The target is a bacterial thioredoxin-like fold domain-containing protein.

Target sequence: MAEKDITRITVGRQSISLVGLRSLLEEMAESHAGRDEKEIIEYMMNHLGRQNYIPASAREEYGRAFIREFRKFTGQPYTEAPREGLDIKVLGAGCNQCDKLTQLVMEVLSENRLPGSVEHVTDYKEIAGYGLMGVPALVIDGKAYSVGTVPPKSQIEKFIARAVAEAAARTE

Starting binder sequence: MSEEEIRRRFRRLLRRYARLEPRIRAAGGVRAVLNYDPERPDELRVSFHFGPDGPREVFELRV

Co-folded model of the target and the binder:
């Protein structure tokens, strides 16, 4: 019955969760096919603004993200998002261990001046989609680095360094 | 700004967020994404959204 319509997209250099994006794109794929870019952006801005906060200072970056997502959804050429930092997820039911892991990861990002985002994923359906055998779990750019434990900060630092090196290898 | 001062400010932002989060969740917030941007090291950008059909707010926490 209730269907979650929550989609993460890149806005500027950040990952942002939007409510209602998938449903809107499904609707617009028919009604706005071939429409002007400005028209598509304004329609998306208006409708998503009802369920999401879009800061005035970020409106231009949201617009670029919206047209990218529309083109991606409709199979059109689109400009890739700027390279955002590390995409880090902490999986597990809300607990002190997951909070500690999140804090440690954010400290490592700050101390090493590495751009990134951390999301604490608590929804069992989303967690199951990762196919991992335990929680808490630390996932960086889609790869599991720790499962079933909160690693020490020094080990988290090593995991993050490996993820950065792998990301650099992928860009060339 | 010294590296130590930057770290101290960022930890302060994390503590401010920790105080804010329960109030947002009590108001119906269900998902948070914390962002670090080294070009703005004294900021913590946090995204929330409010239930499956609720609005999302973005918070920019500064020193």
């Amino acid at each position: 019955m209730a269907e979650k319509d929550i989609t993460r997209i890149t806005v500027g250099r950040q990952s942002i969760s939007l409510v209602g994006l998938r449903s809107l794109l499904e609707e617009m794929a028919e009604s706005h096919a071939g429409r002007d870019e400005k028209e598509i952006i304004e329609y998306m801005m208006n409708h998503l603004g009802r369920q999401n906060y879009i800061p005035a200072s970020a409106r231009e970056e949201y617009g670029r993200a919206f047209i990218r997502e529309f083109r991606k959804f409709t199979g059109q050429p689109y400009t890739e998002a700027p390279r955002e930092g590390l995409d880090i997820k902490v999986l597990g039911a809300g607990c002190n261990q997951c909070d500690k892991l999140t804090q440690l990861v954010m400290e490592v990002l700050s101390e090493n001046r590495l751009p990134g985002s951390v999301e604490h994923v608590t929804d069992y359906k989303e967690i199951a989609g990762y196919g991992l055998m335990g929680v808490p779990a630390l996932v960086i750019d889609g790869k599991a680095y720790s499962v079933g434990t909160v690693p020490p900060k020094s080990q988290i630092e090593k995991f993050i360094a490996r993820a950065v090196a792998e990301a650099a290898a992928r860009t060339e | 700004m010294s590296e130590e001062e930057i770290r101290r400010r960022f930890r302060r932002l994390l503590r401010r967020y920790a105080r804010l989060e329960p109030r947002i969740r009590a108001a119906g917030g269900v998902r948070a994404v914390l962002n670090y941007d080294p070009e703005r090291p004294d900021e913590l950008r946090v995204s929330f959204h409010f239930g499956p059909d609720g609005p999302r707010e973005v918070f920019e926490l500064r020193v």

All structures and outcomes here are computed from models of the binding interface, not measured.

With the starting binder as the baseline, what is the effect of mutating its tyrosine 36 to methionine and proline 55 to leucine?

Prediction: The mutant comes out far behind. In the baseline, Tyr36 on the binder's first strand lies against target Leu109, Ser110, Arg113 and Leu114 and pairs its backbone with target Gly116, while loop residue Pro55 meets target Gln51. The mutant cannot be placed reliably, so its contacts are unknown. Flexible methionine may be a poor substitute for a broad ring, but either mutation could be responsible.

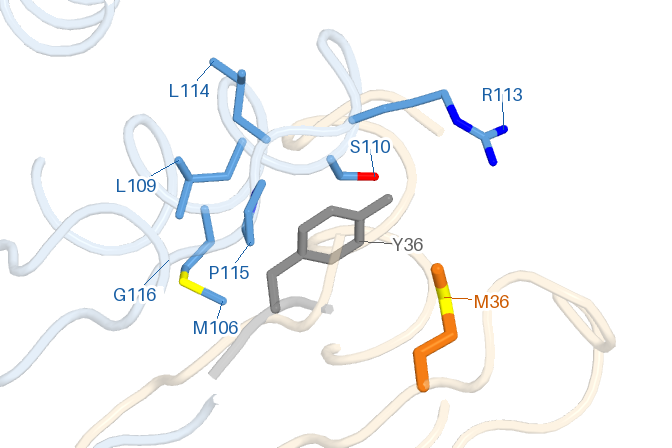
Tyrosine 36 to methionine, overlaid on the baseline pose, with the old side chain gray, the new one orange and target residues, including Leu109, Ser110 and Arg113, blue. Throughout, dashed lines are the polar contacts of just the one model drawn; some don't hold up in repeat predictions, and the text doesn't count them.

What happens when the binder changes leucine 14 to isoleucine and valine 58 to glutamine?

Prediction: Predicted affinity is much lower, and the baseline stays. Binder Leu14, in the first helix, rests on target Met106 and Glu107, and Val58, in the third strand, rests on target Tyr53. No dependable pose emerges for the mutant. Isoleucine branches closer to the backbone and glutamine is polar, so either might disturb nonpolar packing.

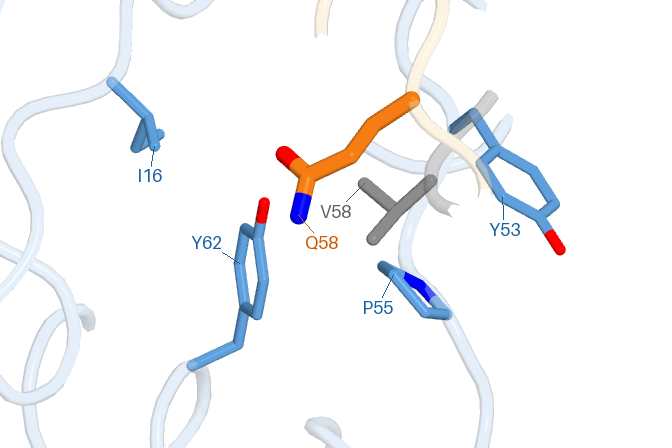
Valine 58 to glutamine, with target Ile16, Tyr53, Pro55 and Tyr62.

How does the binder fare with proline 52 to leucine and valine 58 to histidine?

Prediction: The pair is predicted to be very damaging and is dropped. Binder Pro52 sits in a loop and only grazes target Val19, while Val58 contacts target Tyr53. The mutant's position is uncertain. Proline may matter more for shaping the loop than for touching the target, and histidine is larger and more polar than valine.

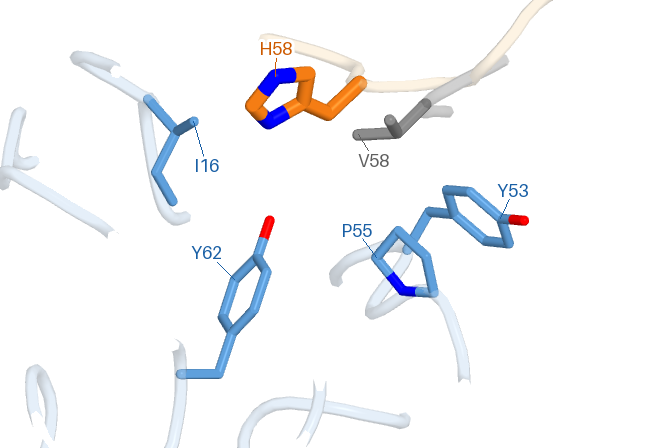
Valine 58 to histidine, with target Ile16, Tyr53, Pro55 and Tyr62.

What follows from changing binder leucine 14 to phenylalanine and arginine 56 to tyrosine?

Prediction: These mutations are predicted to destabilize the complex greatly, so neither is kept. Arg56, on the binder's third strand, hydrogen bonds to target Tyr62 and the Ser17 backbone, and pairs its own backbone with target Gln51 and Tyr53. Tyrosine may not reproduce that network, and phenylalanine may crowd Leu14's place by target Met106. Without a trustworthy pose, both ideas remain guesses.

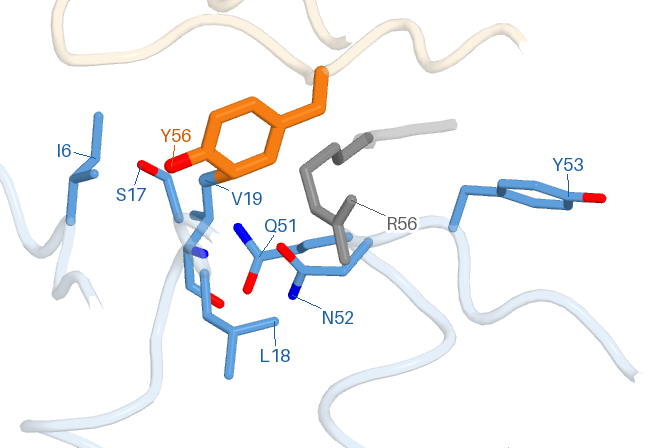
Arginine 56 to tyrosine, with target residues including Ser17, Gln51, Asn52 and Tyr53.

Where does a binder with proline 52 to asparagine and valine 58 to alanine stand?

Prediction: It comes out behind the baseline, which is retained. The new residues could loosen the binder loop near target Val19 and offer less surface to target Tyr53. The modelled placement is too uncertain to show whether either happens.

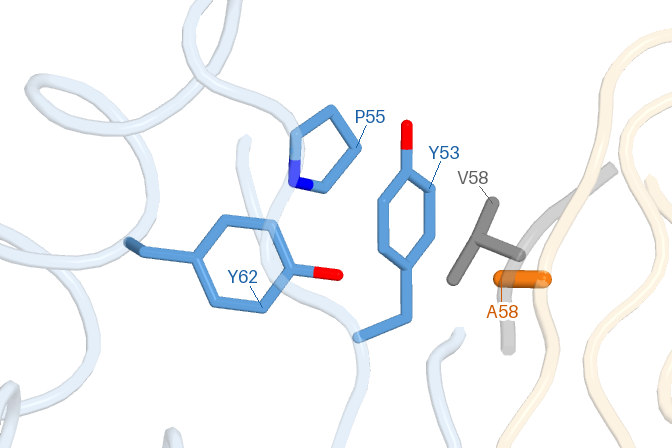
Valine 58 to alanine, with target Tyr53, Pro55 and Tyr62.

What do valine 33 to serine and tyrosine 36 to isoleucine do in the binder's first strand?

Prediction: They are predicted to be very harmful and are discarded. Binder Val33 ordinarily leans on target Glu119, and Tyr36 covers the patch around target Leu109. Both replacements are smaller, which may leave the strand with too little packing, although the mutant has no reliable pose to inspect.

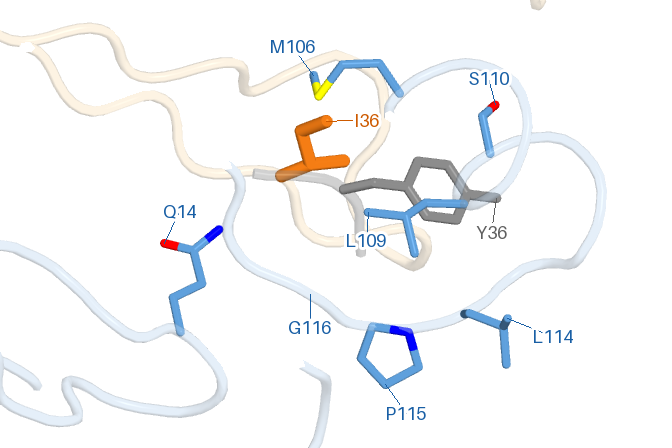
Tyrosine 36 to isoleucine, with target residues including Leu109, Ser110 and Leu114.

What if the binder's tyrosine 36 to isoleucine is paired with arginine 31 to lysine?

Prediction: Predicted affinity is again far lower, leaving the baseline in place. Binder Arg31, on the first strand, forms salt bridges with target Glu119 and Glu126. Lysine keeps the charge but lacks arginine's forked tip, and its contacts cannot be established. The repeated setbacks on replacing Tyr36 suggest that it matters, though each includes a second mutation.

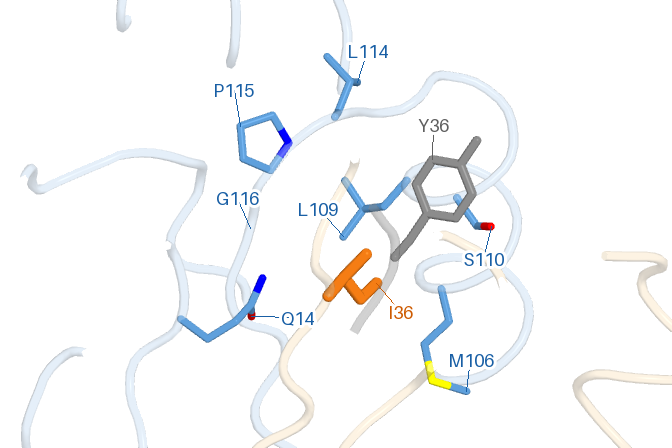
Tyrosine 36 to isoleucine, with target residues including Met106, Pro115 and Gly116.

How does the binder respond to alanine 32 to serine, proline 38 to alanine and serine 47 to lysine?

Prediction: This mutant falls far behind in the prediction and is set aside. Binder Ala32 brushes target Val118, Glu119 and His120, loop residue Pro38 nestles against target Arg113 and Pro115, and second-strand Ser47 has no lasting contact. Losing proline's packing and rigidity is a plausible cause, but there is no convincing pose to check.

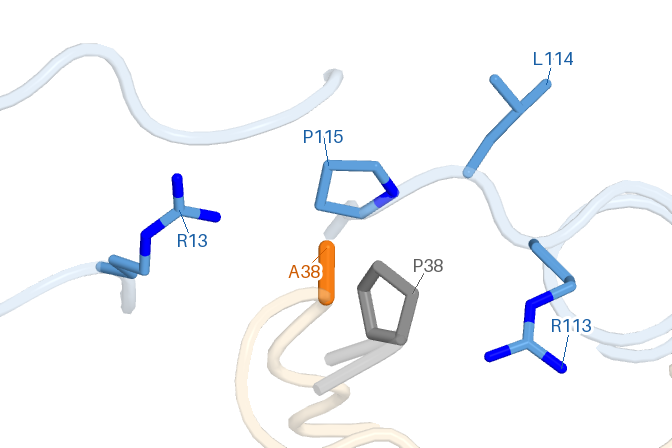
Proline 38 to alanine, overlaid on the baseline pose, with target Arg13, Arg113, Leu114 and Pro115.

What comes of mutating binder leucine 34 to isoleucine and arginine 56 to lysine?

Prediction: The combination is predicted to be strongly damaging, and the baseline holds. Binder Leu34 touches target Met106 and pairs its backbone with target Val118, while Arg56 makes its hydrogen bonds around target Ser17 and Tyr62. The mutant finds no clear placement despite preserving hydrophobicity and charge, which suggests that side-chain shape matters at one or both positions.

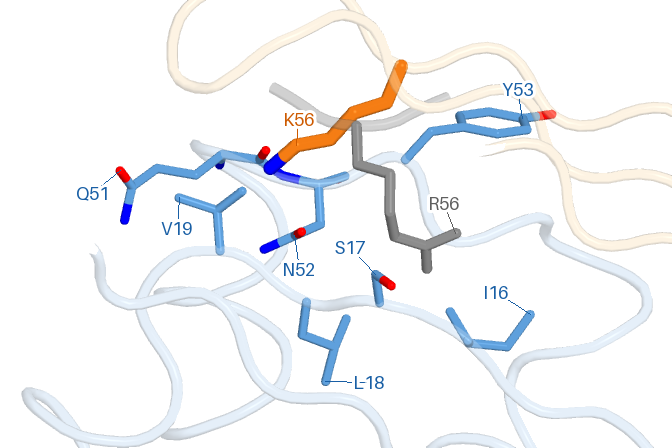
Arginine 56 to lysine, overlaid on the baseline pose, with target residues including Ser17, Gln51 and Tyr53.

What is the effect of changing binder methionine 1 to proline, isoleucine 6 to methionine and alanine 18 to phenylalanine?

Prediction: The mutant comes out far ahead and becomes the baseline. In the binder's first helix, Ala18 has no consistent contact, whereas Phe18 reaches target Asp99, Thr102 and Gln103. Position 1 stays free, and Met6 loses Ile6's faint touch on target Arg113. The binder also shifts, with its Arg45 trading a hydrogen bond to target Gln14 for a salt bridge to target Glu80. The ring's added packing against the target helix is the likeliest explanation, but it is not tested alone.

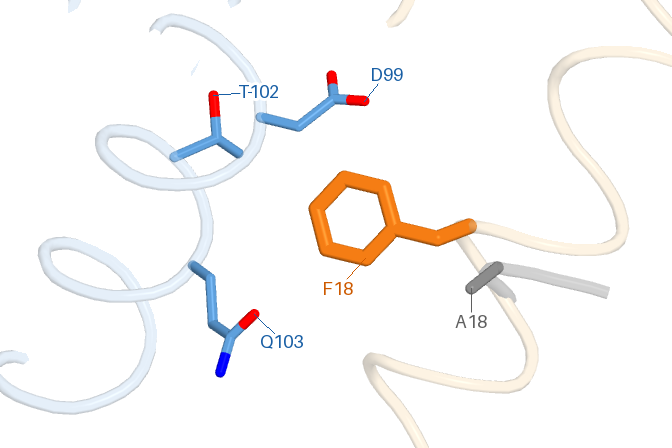
Alanine 18 to phenylalanine, with target Asp99, Thr102 and Gln103.

How does the binder fare with arginine 11 to asparagine and alanine 32 to asparagine?

Prediction: Predicted affinity is lower, so the baseline stays. Arg11 in the binder's helix forms a salt bridge with target Glu107, which the shorter, neutral Asn11 scarcely reaches. Binder position 32 keeps its backbone hydrogen bond to target His120. The pose moves, adding contacts with target Arg13, Gln14 and Ser15 but breaking binder Arg45's bridge to target Glu80. The lost charge pairs may outweigh those gains.

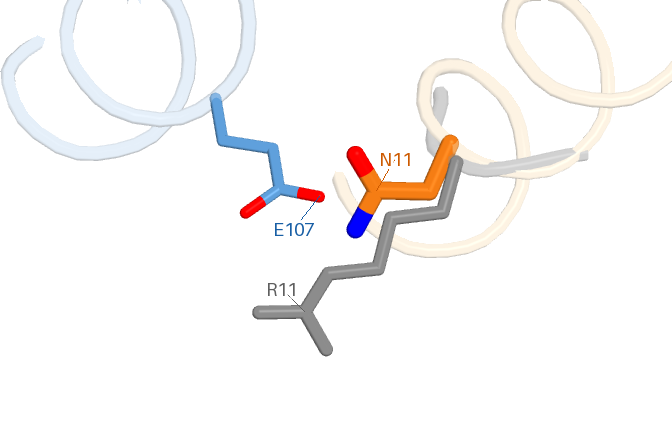
Arginine 11 to asparagine, with target Glu107 and the baseline binder overlaid on the mutant's pose.

What happens when binder arginine 25 to glutamate accompanies asparagine 35 to aspartate?

Prediction: Together they are predicted to destabilize the complex severely, and the pair is rejected. On the binder's first strand, Asp35 turns Asn35's glancing contacts into a salt bridge with target Arg83 and a hydrogen bond with target Ser117. In the binder's helix, Glu25 loses only Arg25's light touch on target His120 and Thr122. These contacts do not explain the large drop, though the charge reversal at position 25 may contribute.

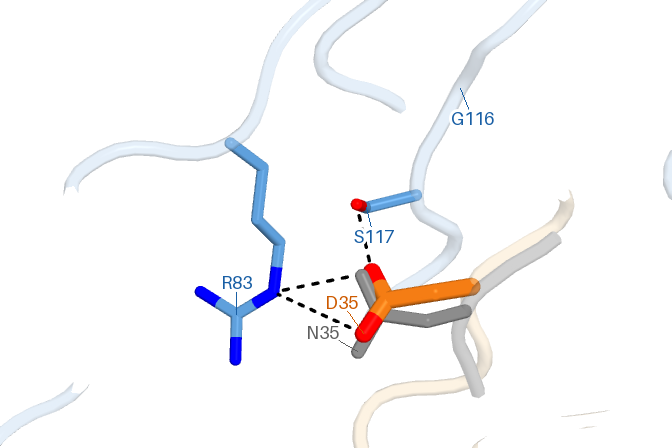
Asparagine 35 to aspartate, with target Arg83, Gly116 and Ser117.

Where does a binder with phenylalanine 10 to leucine, alanine 32 to glycine and tyrosine 36 to phenylalanine stand?

Prediction: It lands far behind the baseline and goes no further. Binder Phe10, in the helix, sits against target Met106 and Ser110, while Ala32 and Tyr36 make backbone bonds to target His120 and Gly116. The mutant's pose is unresolved. Reduced helix packing, a more flexible strand and the missing tyrosine hydroxyl are all possible causes.

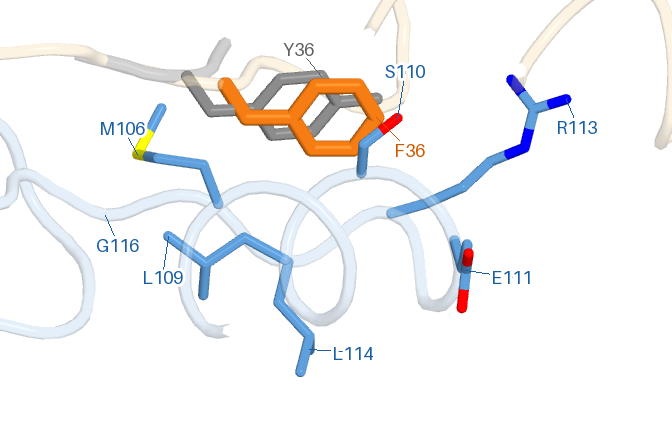
Tyrosine 36 to phenylalanine, overlaid on the baseline pose, with target residues including Met106, Leu109 and Ser110.

What if the binder's asparagine 35 to aspartate is paired with serine 47 to threonine?

Prediction: This pair is predicted to be helpful, and both mutations join the baseline. Binder Asp35 again bridges to target Arg83 and hydrogen bonds to target Ser117, while position 47 has no persistent contact before or after. Binder Phe10 gains packing with target Glu107, and Arg45 loses its bridge to target Glu80. An acid plausibly suits the spot beside Arg83, which points to arginine 25 to glutamate as the earlier liability, although neither mutant isolates Asp35.

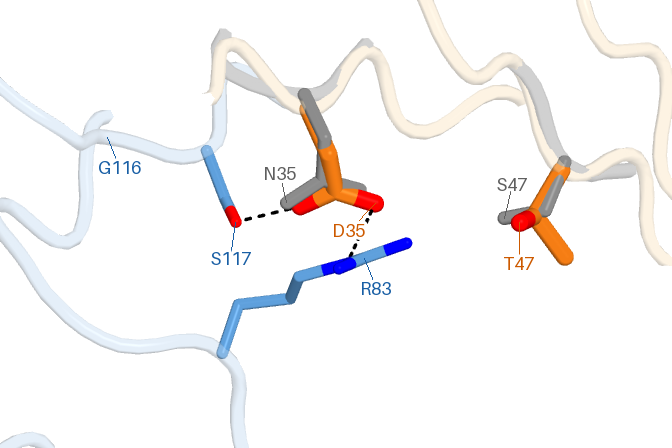
Asparagine 35 to aspartate and serine 47 to threonine, with target Arg83, Gly116 and Ser117.

What do phenylalanine 10 to isoleucine and glutamate 21 to lysine do in the binder's first helix?

Prediction: Predicted affinity is higher, making this mutant the baseline. Binder Ile10 preserves Phe10's contacts with target Met106, Glu107 and Ser110, and Lys21 forms a salt bridge with target Asp99 where Glu21 has no regular partner. That charge pairing may drive the gain, but the two mutations are not separated. Elsewhere, binder Pro1 gains a backbone hydrogen bond to target Arg113, and binder Glu3 meets the like-charged target Glu111. Binder Phe18 loses packing with target Thr102, as does Tyr36 with target Arg113 and Leu114.

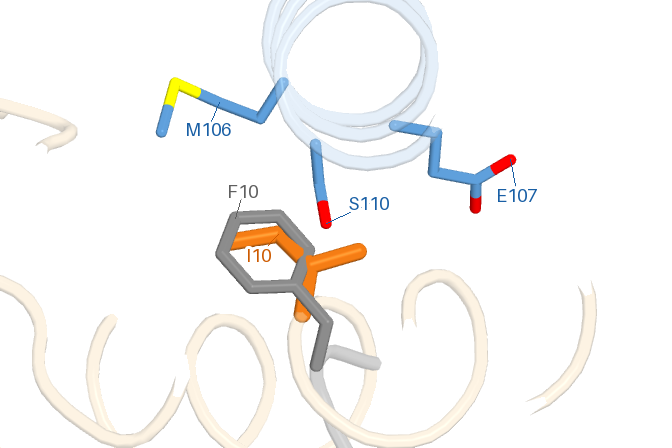
Phenylalanine 10 to isoleucine, with target Met106, Glu107 and Ser110.

What follows from mutating binder alanine 32 to valine and leucine 34 to methionine?

Prediction: The mutations are predicted to be tolerated, with no clear change, so the baseline stays. Binder Met34 retains leucine's contact with target Met106 and backbone bond to target Val118, and adds packing against Val118. However, binder Val32 loses alanine's backbone bond to target His120, and binder Arg45 no longer rests on target Arg83. Gains and losses may roughly cancel.

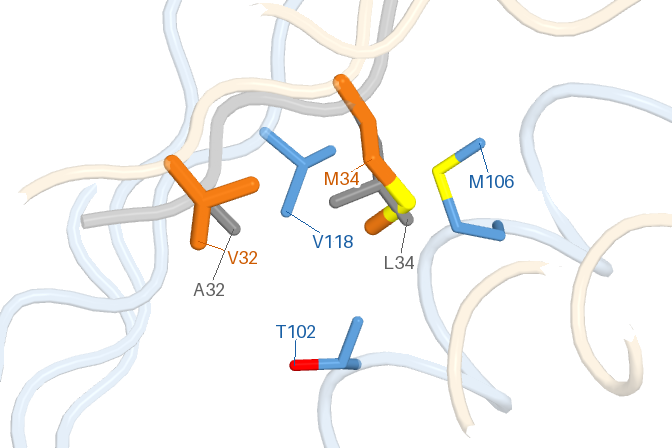
Leucine 34 to methionine and alanine 32 to valine, with target Thr102, Met106 and Val118.

How does the binder respond to arginine 11 to phenylalanine, leucine 34 to tyrosine and arginine 45 to lysine?

Prediction: The set is predicted to be very harmful and is not adopted. Binder Phe11 gives up arginine's salt bridge to target Glu107, and Lys45 loses touch with target Arg83. Binder Tyr34 pairs its backbone with target Gly116 instead of Val118, hydrogen bonds to the target Met106 backbone and lies against target Leu109, Ser110 and Pro115. The shifted binder gains some helix packing but loses its Pro1 bond to target Arg113. The altered strand pairing and missing salt bridge may both be costly.

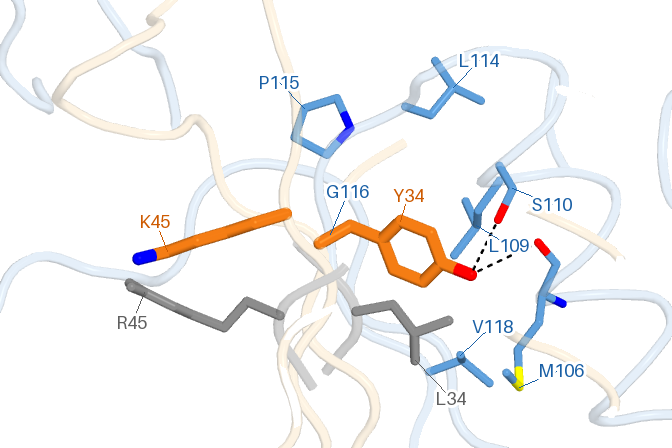
Leucine 34 to tyrosine and arginine 45 to lysine, with target residues including Met106, Gly116 and Val118 and the baseline binder overlaid on the mutant's pose.

What comes of changing binder arginine 7 to leucine and valine 63 to alanine?

Prediction: The mutant comes out about level, and the baseline is unchanged. In the binder's helix, Leu7 packs against target Glu107 and Glu111, giving up Arg7's salt bridge to Glu111 but also its proximity to the positive target Lys153. Binder Glu3 loses its closeness to target Glu111 and Glu157, and position 63 remains off the interface. Reduced repulsion and new packing may offset the lost bridge.

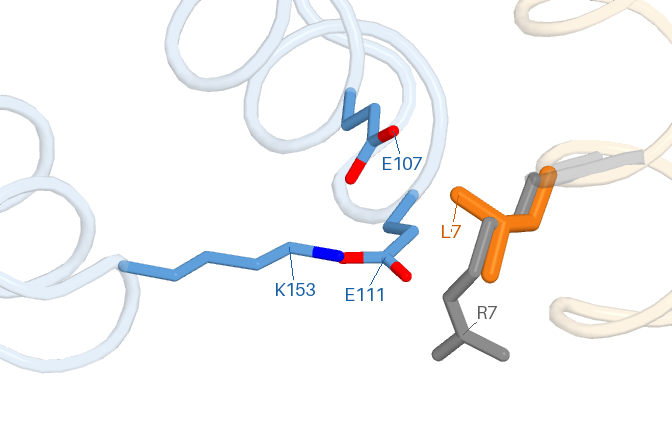
Arginine 7 to leucine, with target Glu107, Glu111 and Lys153.

The best design overall comes out far ahead of the start in the prediction, with a confidently modelled interface. It carries methionine 1 to proline, isoleucine 6 to methionine, phenylalanine 10 to isoleucine, alanine 18 to phenylalanine, glutamate 21 to lysine, asparagine 35 to aspartate and serine 47 to threonine.

Final binder sequence: PSEEEMRRRIRRLLRRYFRLKPRIRAAGGVRAVLDYDPERPDELRVTFHFGPDGPREVFELRV

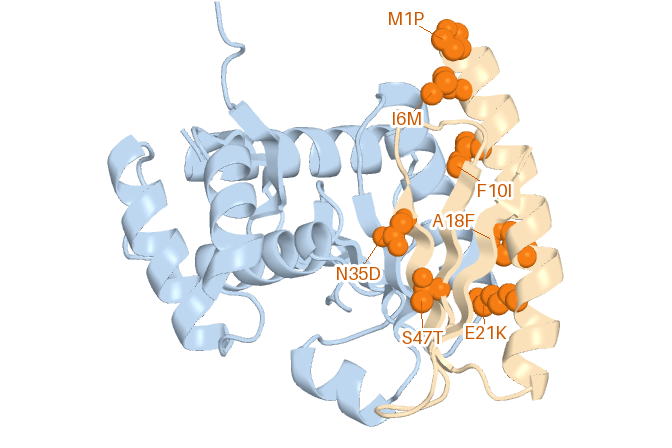
The whole final complex, with the target pale blue, the binder pale orange and side chains that differ from the start as orange spheres.

The predictions favor a binder that lays a helix along the target's helix from Asp99 to Glu111. That binder helix offers nonpolar side chains at 6, 10 and 14 to the surface around target Met106 and Ser110, and an aromatic ring at 18 to target Asp99 and Gln103. Positive side chains at binder 11 and 21 match target Glu107 and Asp99, while the charge at 7 appears dispensable.

They also favor a binder strand whose positions 32, 34 and 36 pair with the backbone of target His120, Val118 and Gly116. The preferred binder residues here are arginine at 31 for target Glu119, alanine at 32, valine at 33, leucine or possibly methionine at 34, aspartate at 35 for target Arg83, tyrosine at 36 and proline in the loop at 38.

Because every mutant combines mutations, the cautions are inferences. The predictions disfavor replacing binder Tyr36, Leu14 or Arg11, placing tyrosine at 34 and placing an acid at 25. Mutants altering binder Pro52, Pro55, Arg56 or Val58 also fall behind the starting design, although those residues are not among the final modelled contacts.